# Fitting an antibody to a bacterial PemK/MazF toxin

How does an antibody grip a surface where nonpolar side chains lie among charges and exposed backbone? Covering the nonpolar parts releases water, but each polar group buried along the way needs a new partner. That was the problem posed by this site on a bacterial PemK/MazF family toxin from a type II toxin-antitoxin system.

The target sequence was: MTGSSDQPFIRRDVVLVNFLFSEETGSKRRPVLVLSSPEYHQGRQESVVAAVTSNTRRVLPGDLLMDDWEHAGLPLPSVVTGIIRTIKQGMIERKLGQVSDKDMANVEINLINTLGLKG

The starting antibody Fv was: VH: QVQLVQSGAEVKKPGSSVKVSCKASGGTSGVSLSSWVRQAPGQGLEYLGWIVAKYDSTKYNEKFKGRVTITADKSTSTAYMELSSLRSEDTAVYYCARKYVDLDNRTVKGDYWGQGTMVTVSS VL: DVVMTQSPLSLPVTLGQPASISCRSSQSLSISDEHVHLYWFQQRPGQSPRRLIYKGSNRASGVPDRFSGSGSGTDFTLKISRVEAEDVGVYYCMQSYQSPETFGQGTKLEIK

Every structure and every effect on binding here was a computed prediction, presumably a reasonable guess, and none was measured. Antibody residues carry the label VH or VL, unlabelled residues belong to the target, and numbering runs sequentially along each chain. Each mutant was built on the best design so far, the current lead.

## VH R106K

We began in CDR-H3, where VH Arg106 lay against Pro31, Pro75 and Leu96. When lysine was examined in its place, the result was a predicted loss of binding relative to the current lead. The mutant could not be placed reliably on the target. Since the charge was retained, arginine's reach or flat end may have been what mattered.

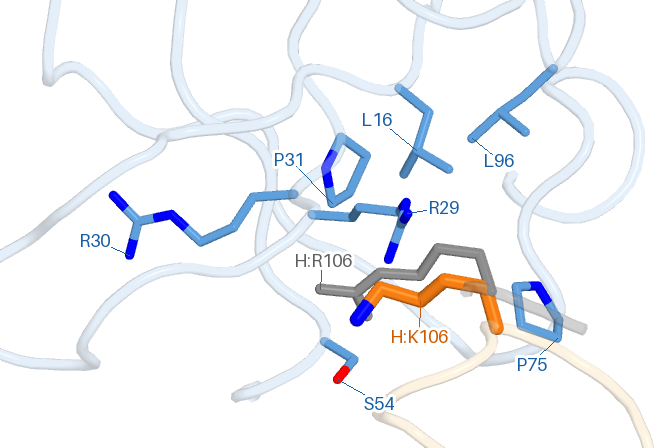
VH R106K, with the old side chain in gray, the new one in orange, and target residues including Pro31, Pro75 and Leu96 in blue. Only one of the repeated predictions is pictured each time, with dashes for its possible hydrogen bonds; the text follows the consensus of the predictions, so the two can differ.

## VH D104A + VL Y39I

VH Asp104 in CDR-H3 only grazed Leu16 and Arg29, while VL Tyr39 in CDR-L1 rested on Glu70 and hydrogen-bonded to it. Replacing them with alanine and isoleucine seemed to leave predicted affinity intact, and the lead stood. Neither new residue held a steady contact, and CDR-H3 lost its bond to Arg94 and some packing on Pro75. A new salt bridge from VH Lys99 to Glu70 may have compensated.

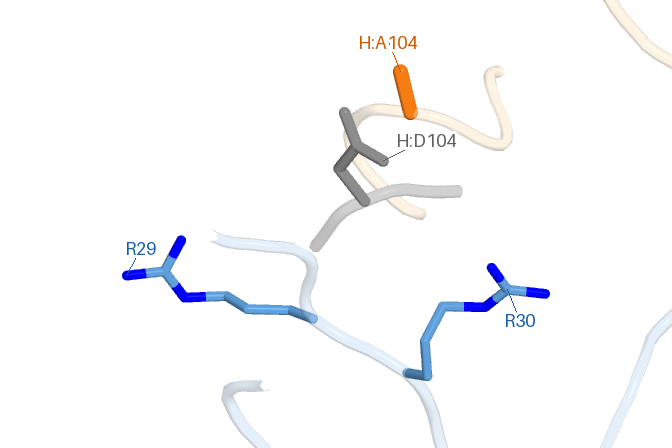
VH D104A beside target Arg29 and Arg30.

## VH S57L + VL S96Q

Next came a pair of serines: VH Ser57 in CDR-H2 hydrogen-bonded to Thr56, and VL Ser96 in CDR-L3 to Glu70. They became leucine and glutamine, and predicted affinity worsened sharply. No trustworthy arrangement of the complex emerged, so contacts could not explain the loss, and neither replacement could be blamed alone.

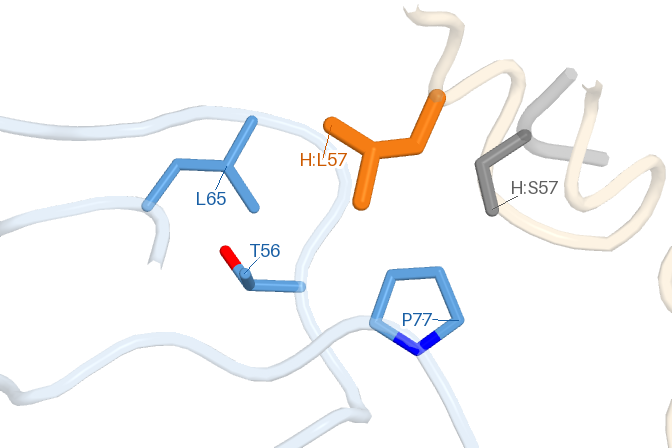
VH S57L beside target Thr56, Leu65 and Pro77.

## VH R106Y

Back at VH Arg106, with its contacts to Pro31, Pro75 and Leu96, the replacement was tyrosine. Judged against the current lead, it conferred improved predicted binding and was carried forward. The ring kept both prolines and exchanged Leu96 for Leu16. Taken with the lysine result, this suggested that the nonpolar patch valued a broad, flat surface more than a positive charge.

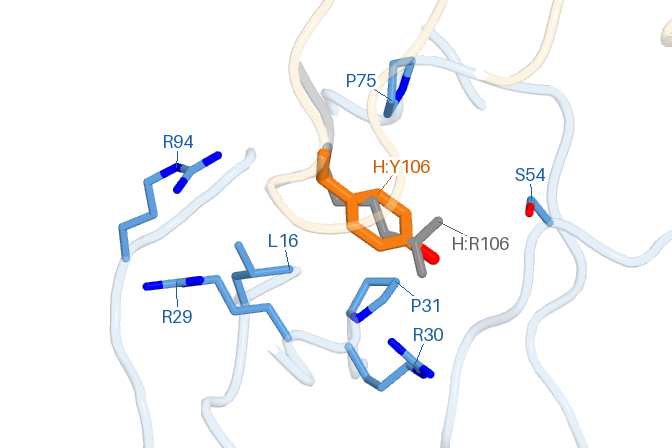
VH R106Y among target residues including Leu16, Pro31 and Pro75.

## VH Y55L + VH N105Y

VH Tyr55 in CDR-H2 lay along Ser54, Asn55 and Arg57, and VH Asn105 in CDR-H3 bonded through its backbone to Arg94. Leucine and tyrosine, respectively, were predicted to make a far poorer binder than the current lead.

VH Leu55 merely skimmed the target loop, and VH Ser57 lost its bond to Thr56. VH Tyr105 kept the backbone bond and added contact with Arg29. The loosened loop contact looked the likelier cause, although the pair did not isolate it.

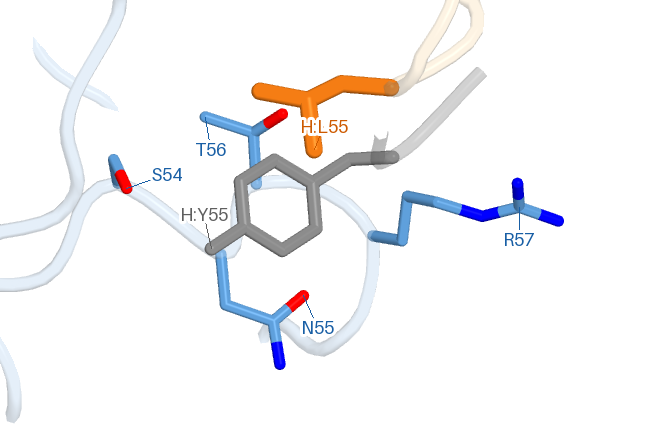
VH Y55L beside target Ser54, Asn55, Thr56 and Arg57.

## VL Y97N

In CDR-L3, VL Tyr97 leaned on His71 in a target helix. With asparagine there, modelled binding stayed put, and the replacement was not kept. The amide hydrogen-bonded to His71, and the backbone of VH Lys54 gained a bond to Arg57. Polar contacts apparently made up for the lost ring.

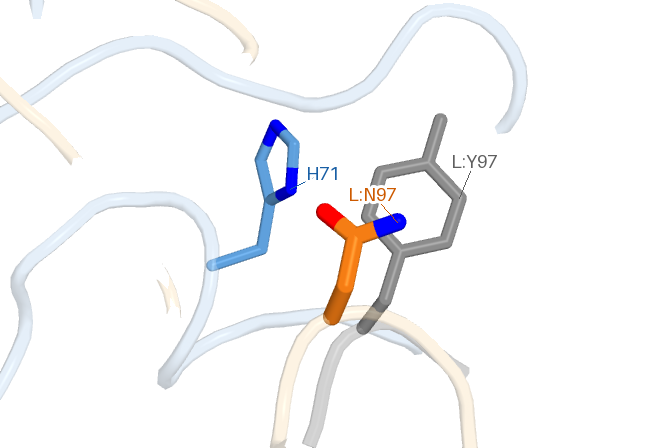
VL Y97N beside target His71.

## VL H37Q + VL K55T

VL His37 in CDR-L1 touched His71 and bonded to its backbone, while VL Lys55 in CDR-L2 just brushed Gly73. Examining glutamine and threonine in their places gave predicted parity with the current lead, which stayed. VL Gln37 contacted Glu70 and His71 and bonded to the backbone of Glu70, while VL Thr55 made no lasting contact. One backbone bond had plausibly substituted for another.

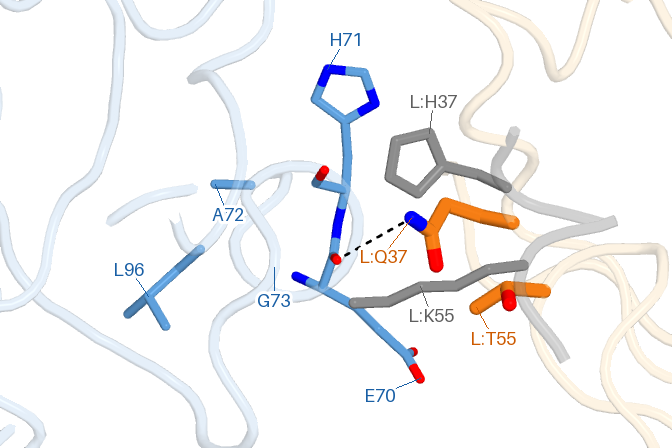
VL H37Q + VL K55T near target residues including Glu70, His71 and Gly73.

## VH Y55I

This time VH Tyr55, lying along Ser54, Asn55 and Arg57, was replaced alone. Isoleucine seemed to diminish predicted affinity greatly. Its backbone bonded to Arg57, but the side-chain packing was gone. A short, branched group probably could not cover this polar loop as the ring had.

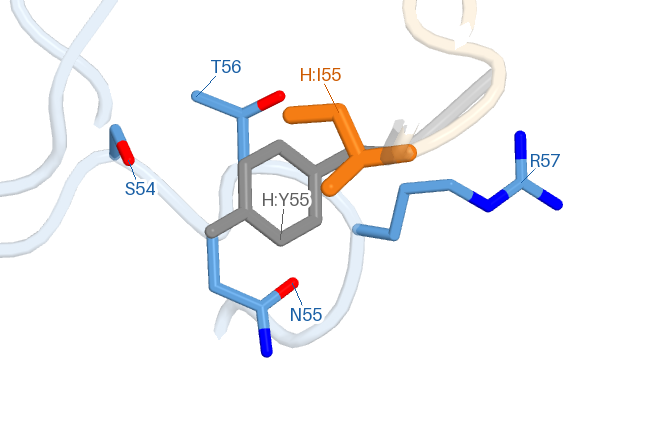
VH Y55I beside the target loop from Ser54 to Arg57.

## VH Y55R

The same tyrosine, on the same loop, then became arginine. Predicted affinity for the target worsened. VH Arg55 hydrogen-bonded to both the side chain and backbone of Ser54, but the ring's packing disappeared, as did the bond from VH Ser57 to Thr56. The new hydrogen bonds apparently did not repay those losses.

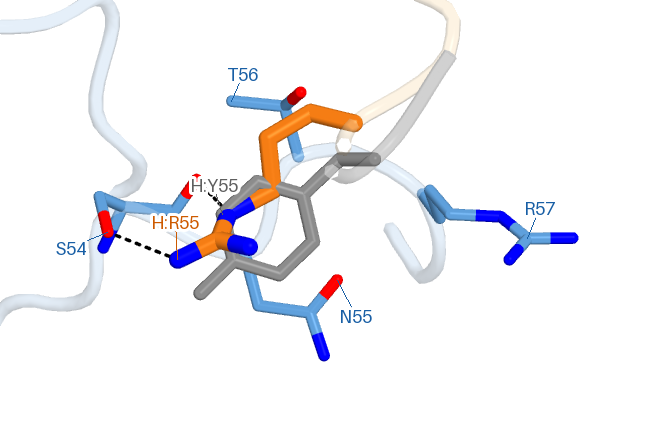
VH Y55R with target Ser54, Asn55, Thr56 and Arg57.

## VH D104E

VH Asp104, in glancing contact with Arg29, was lengthened to glutamate. Computed binding held about level, and the lead was unchanged. The longer acid still scarcely reached Arg29, although the backbone of VH Lys54 gained a bond to Arg57. This side chain probably contributed little at that stage.

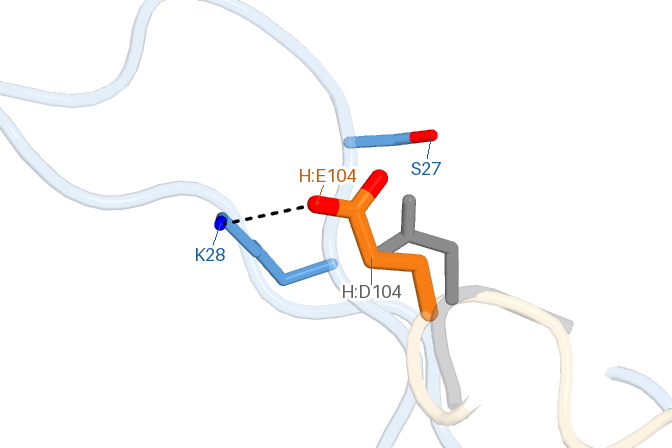
VH D104E near target Ser27 and Lys28.

## VH V31L + VH V52I

VH Val31 in CDR-H1 sat against Leu76, and VH Val52 in CDR-H2 against Pro77. When they were enlarged to leucine and isoleucine, the result was a predicted loss of binding relative to the current lead. Both kept their partners, and polar contacts even appeared elsewhere, including a salt bridge from VH Lys59 to Asp67. The contacts did not explain this loss.

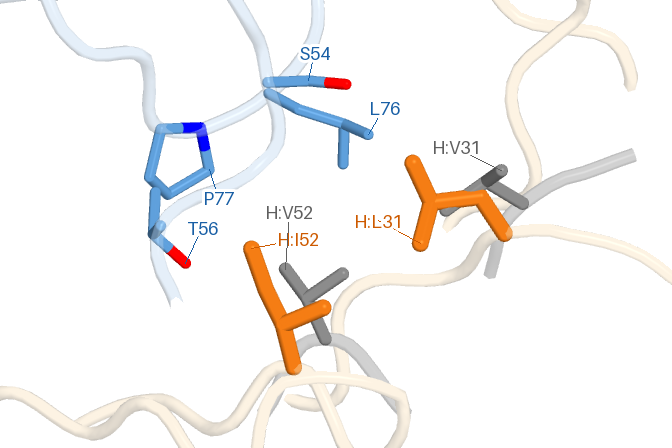
VH V31L + VH V52I near target Ser54, Thr56, Leu76 and Pro77.

## VH K99Q

VH Lys99 in CDR-H3 donated a hydrogen bond to the backbone of Pro75. Glutamine seemed to diminish modelled affinity. It found no stable partner on the target, perhaps because the shorter, neutral side chain could not reach that carbonyl.

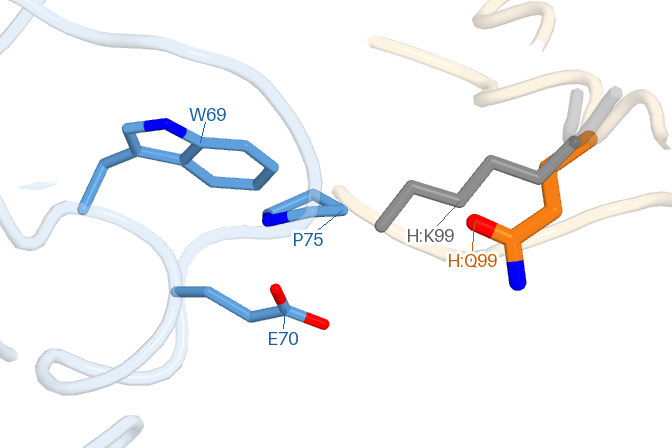
VH K99Q near target Trp69, Glu70 and Pro75.

## VH S57F

VH Ser57, hydrogen-bonded to Thr56, now became phenylalanine. Predicted affinity improved, and this mutant became the current lead. The ring gave up the bond but spread across Thr56, Leu65 and Pro77, probably burying nonpolar surface that serine had left open. The earlier leucine had arrived together with VL S96Q, so that loss could have reflected either leucine's shape or its companion.

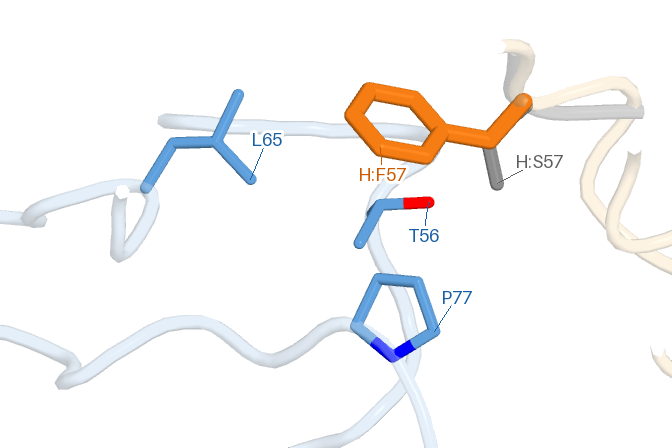
VH S57F beside target Thr56, Leu65 and Pro77.

## VL H35F

VL His35 in CDR-L1 lay against Gly97 and bonded to the backbone of Leu96. Judged against the current lead, phenylalanine conferred no clear change in predicted binding and was not adopted. It lost the bond but covered Lys95 as well as Gly97, while VL His37 picked up a bond to the backbone of His71. The exchange appeared roughly even.

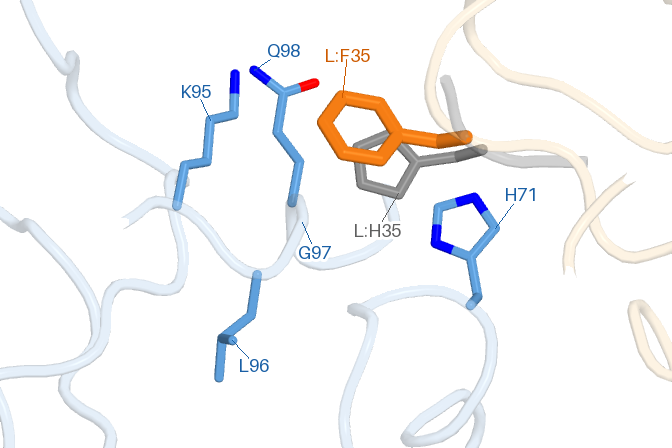
VL H35F near target residues including Lys95, Leu96 and Gly97.

## VL A60D + VL E101R

VL Ala60 in CDR-L2 had no regular contact with the target, and VL Glu101 in CDR-L3 sat near the like charge of Glu70. Aspartate and arginine, respectively, were predicted to make a better binder than the current lead, and both were carried forward.

VL Arg101 formed a salt bridge with Glu70, while VL Asp60 remained unengaged. Other contacts appeared too, including VL Ile31 with Gln98 and VH Tyr55 with Arg57. Turning repulsion into attraction was a plausible explanation, but neither replacement was tried alone.

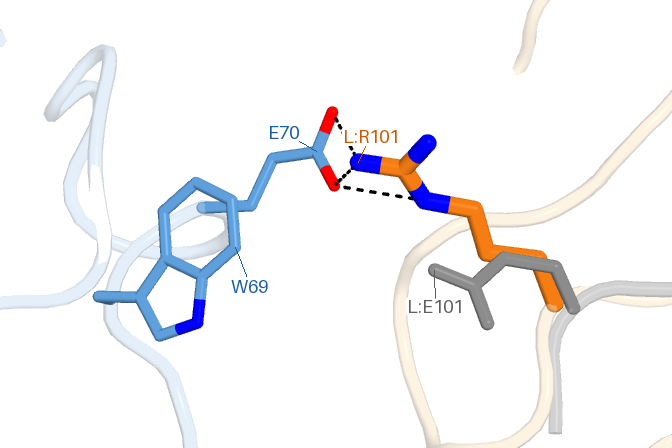
VL E101R beside target Trp69 and Glu70.

## VH L33V

VH Leu33 in CDR-H1 nestled against Trp69, Leu76 and Pro77. With valine there, predicted binding went down. The smaller residue only brushed Leu76, and the bonds from VH Lys99 to the Pro75 backbone and VL His37 to the His71 backbone were lost. Leucine's length probably filled this nonpolar patch and helped seat the other loops.

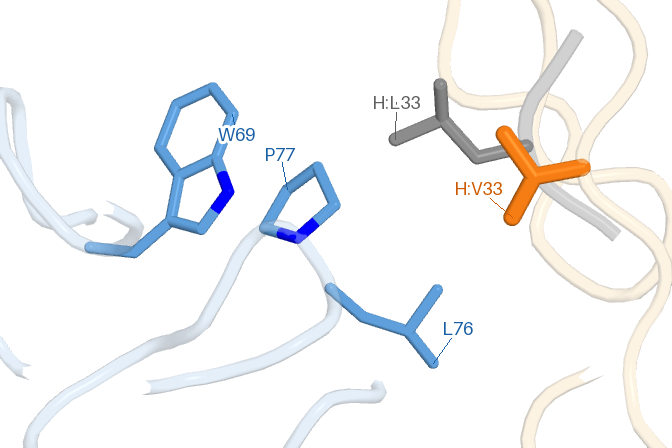
VH L33V beside target Trp69, Leu76 and Pro77.

## VH S57F + VH R106Y + VL A60D + VL E101R

The best design overall carried these four replacements. It was predicted to bind far better than the starting antibody, and its interface was modelled with confidence.

Its sequence was: VH: QVQLVQSGAEVKKPGSSVKVSCKASGGTSGVSLSSWVRQAPGQGLEYLGWIVAKYDFTKYNEKFKGRVTITADKSTSTAYMELSSLRSEDTAVYYCARKYVDLDNYTVKGDYWGQGTMVTVSS VL: DVVMTQSPLSLPVTLGQPASISCRSSQSLSISDEHVHLYWFQQRPGQSPRRLIYKGSNRDSGVPDRFSGSGSGTDFTLKISRVEAEDVGVYYCMQSYQSPRTFGQGTKLEIK

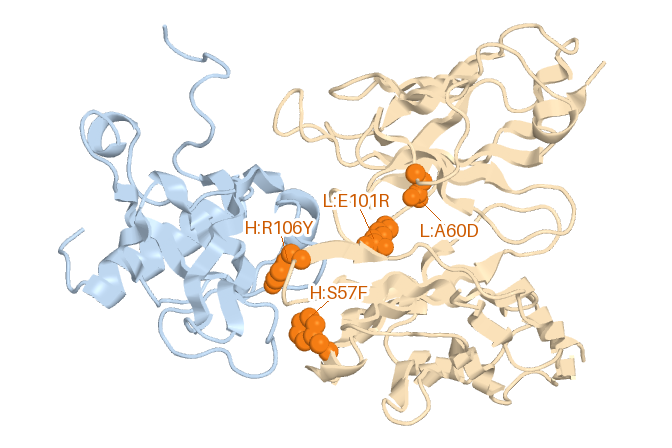
The whole final complex, with the target in pale blue, the antibody in pale orange, and side chains that differ from the start as orange spheres.

So what did this target want? The predictions favored close nonpolar cover around Trp69 and the loop from Pro75 to Pro77, supplied by VH Leu33, VH Trp50 and the valines at VH 31, 52, 101 and 108. They favored aromatic rings at VH 106 over Leu16, Pro31 and Pro75, at VH 57 over Thr56, Leu65 and Pro77, and at VH 55 along the Ser54 loop. Among polar groups, they favored lysine at VH 99 to reach the Pro75 backbone and, less certainly, a positive charge at VL 101 facing Glu70.

They argued against aliphatic residues or arginine at VH 55, lysine at VH 106, and shorter side chains at VH 33 or VH 99. Enlarging VH 31 and VH 52 together also fared poorly, and VH S57L + VL S96Q fared very poorly. VH 104 and VL 35, 37, 39, 55 and 97 tolerated the replacements tried, but trading one modest contact for another there brought no predicted gain.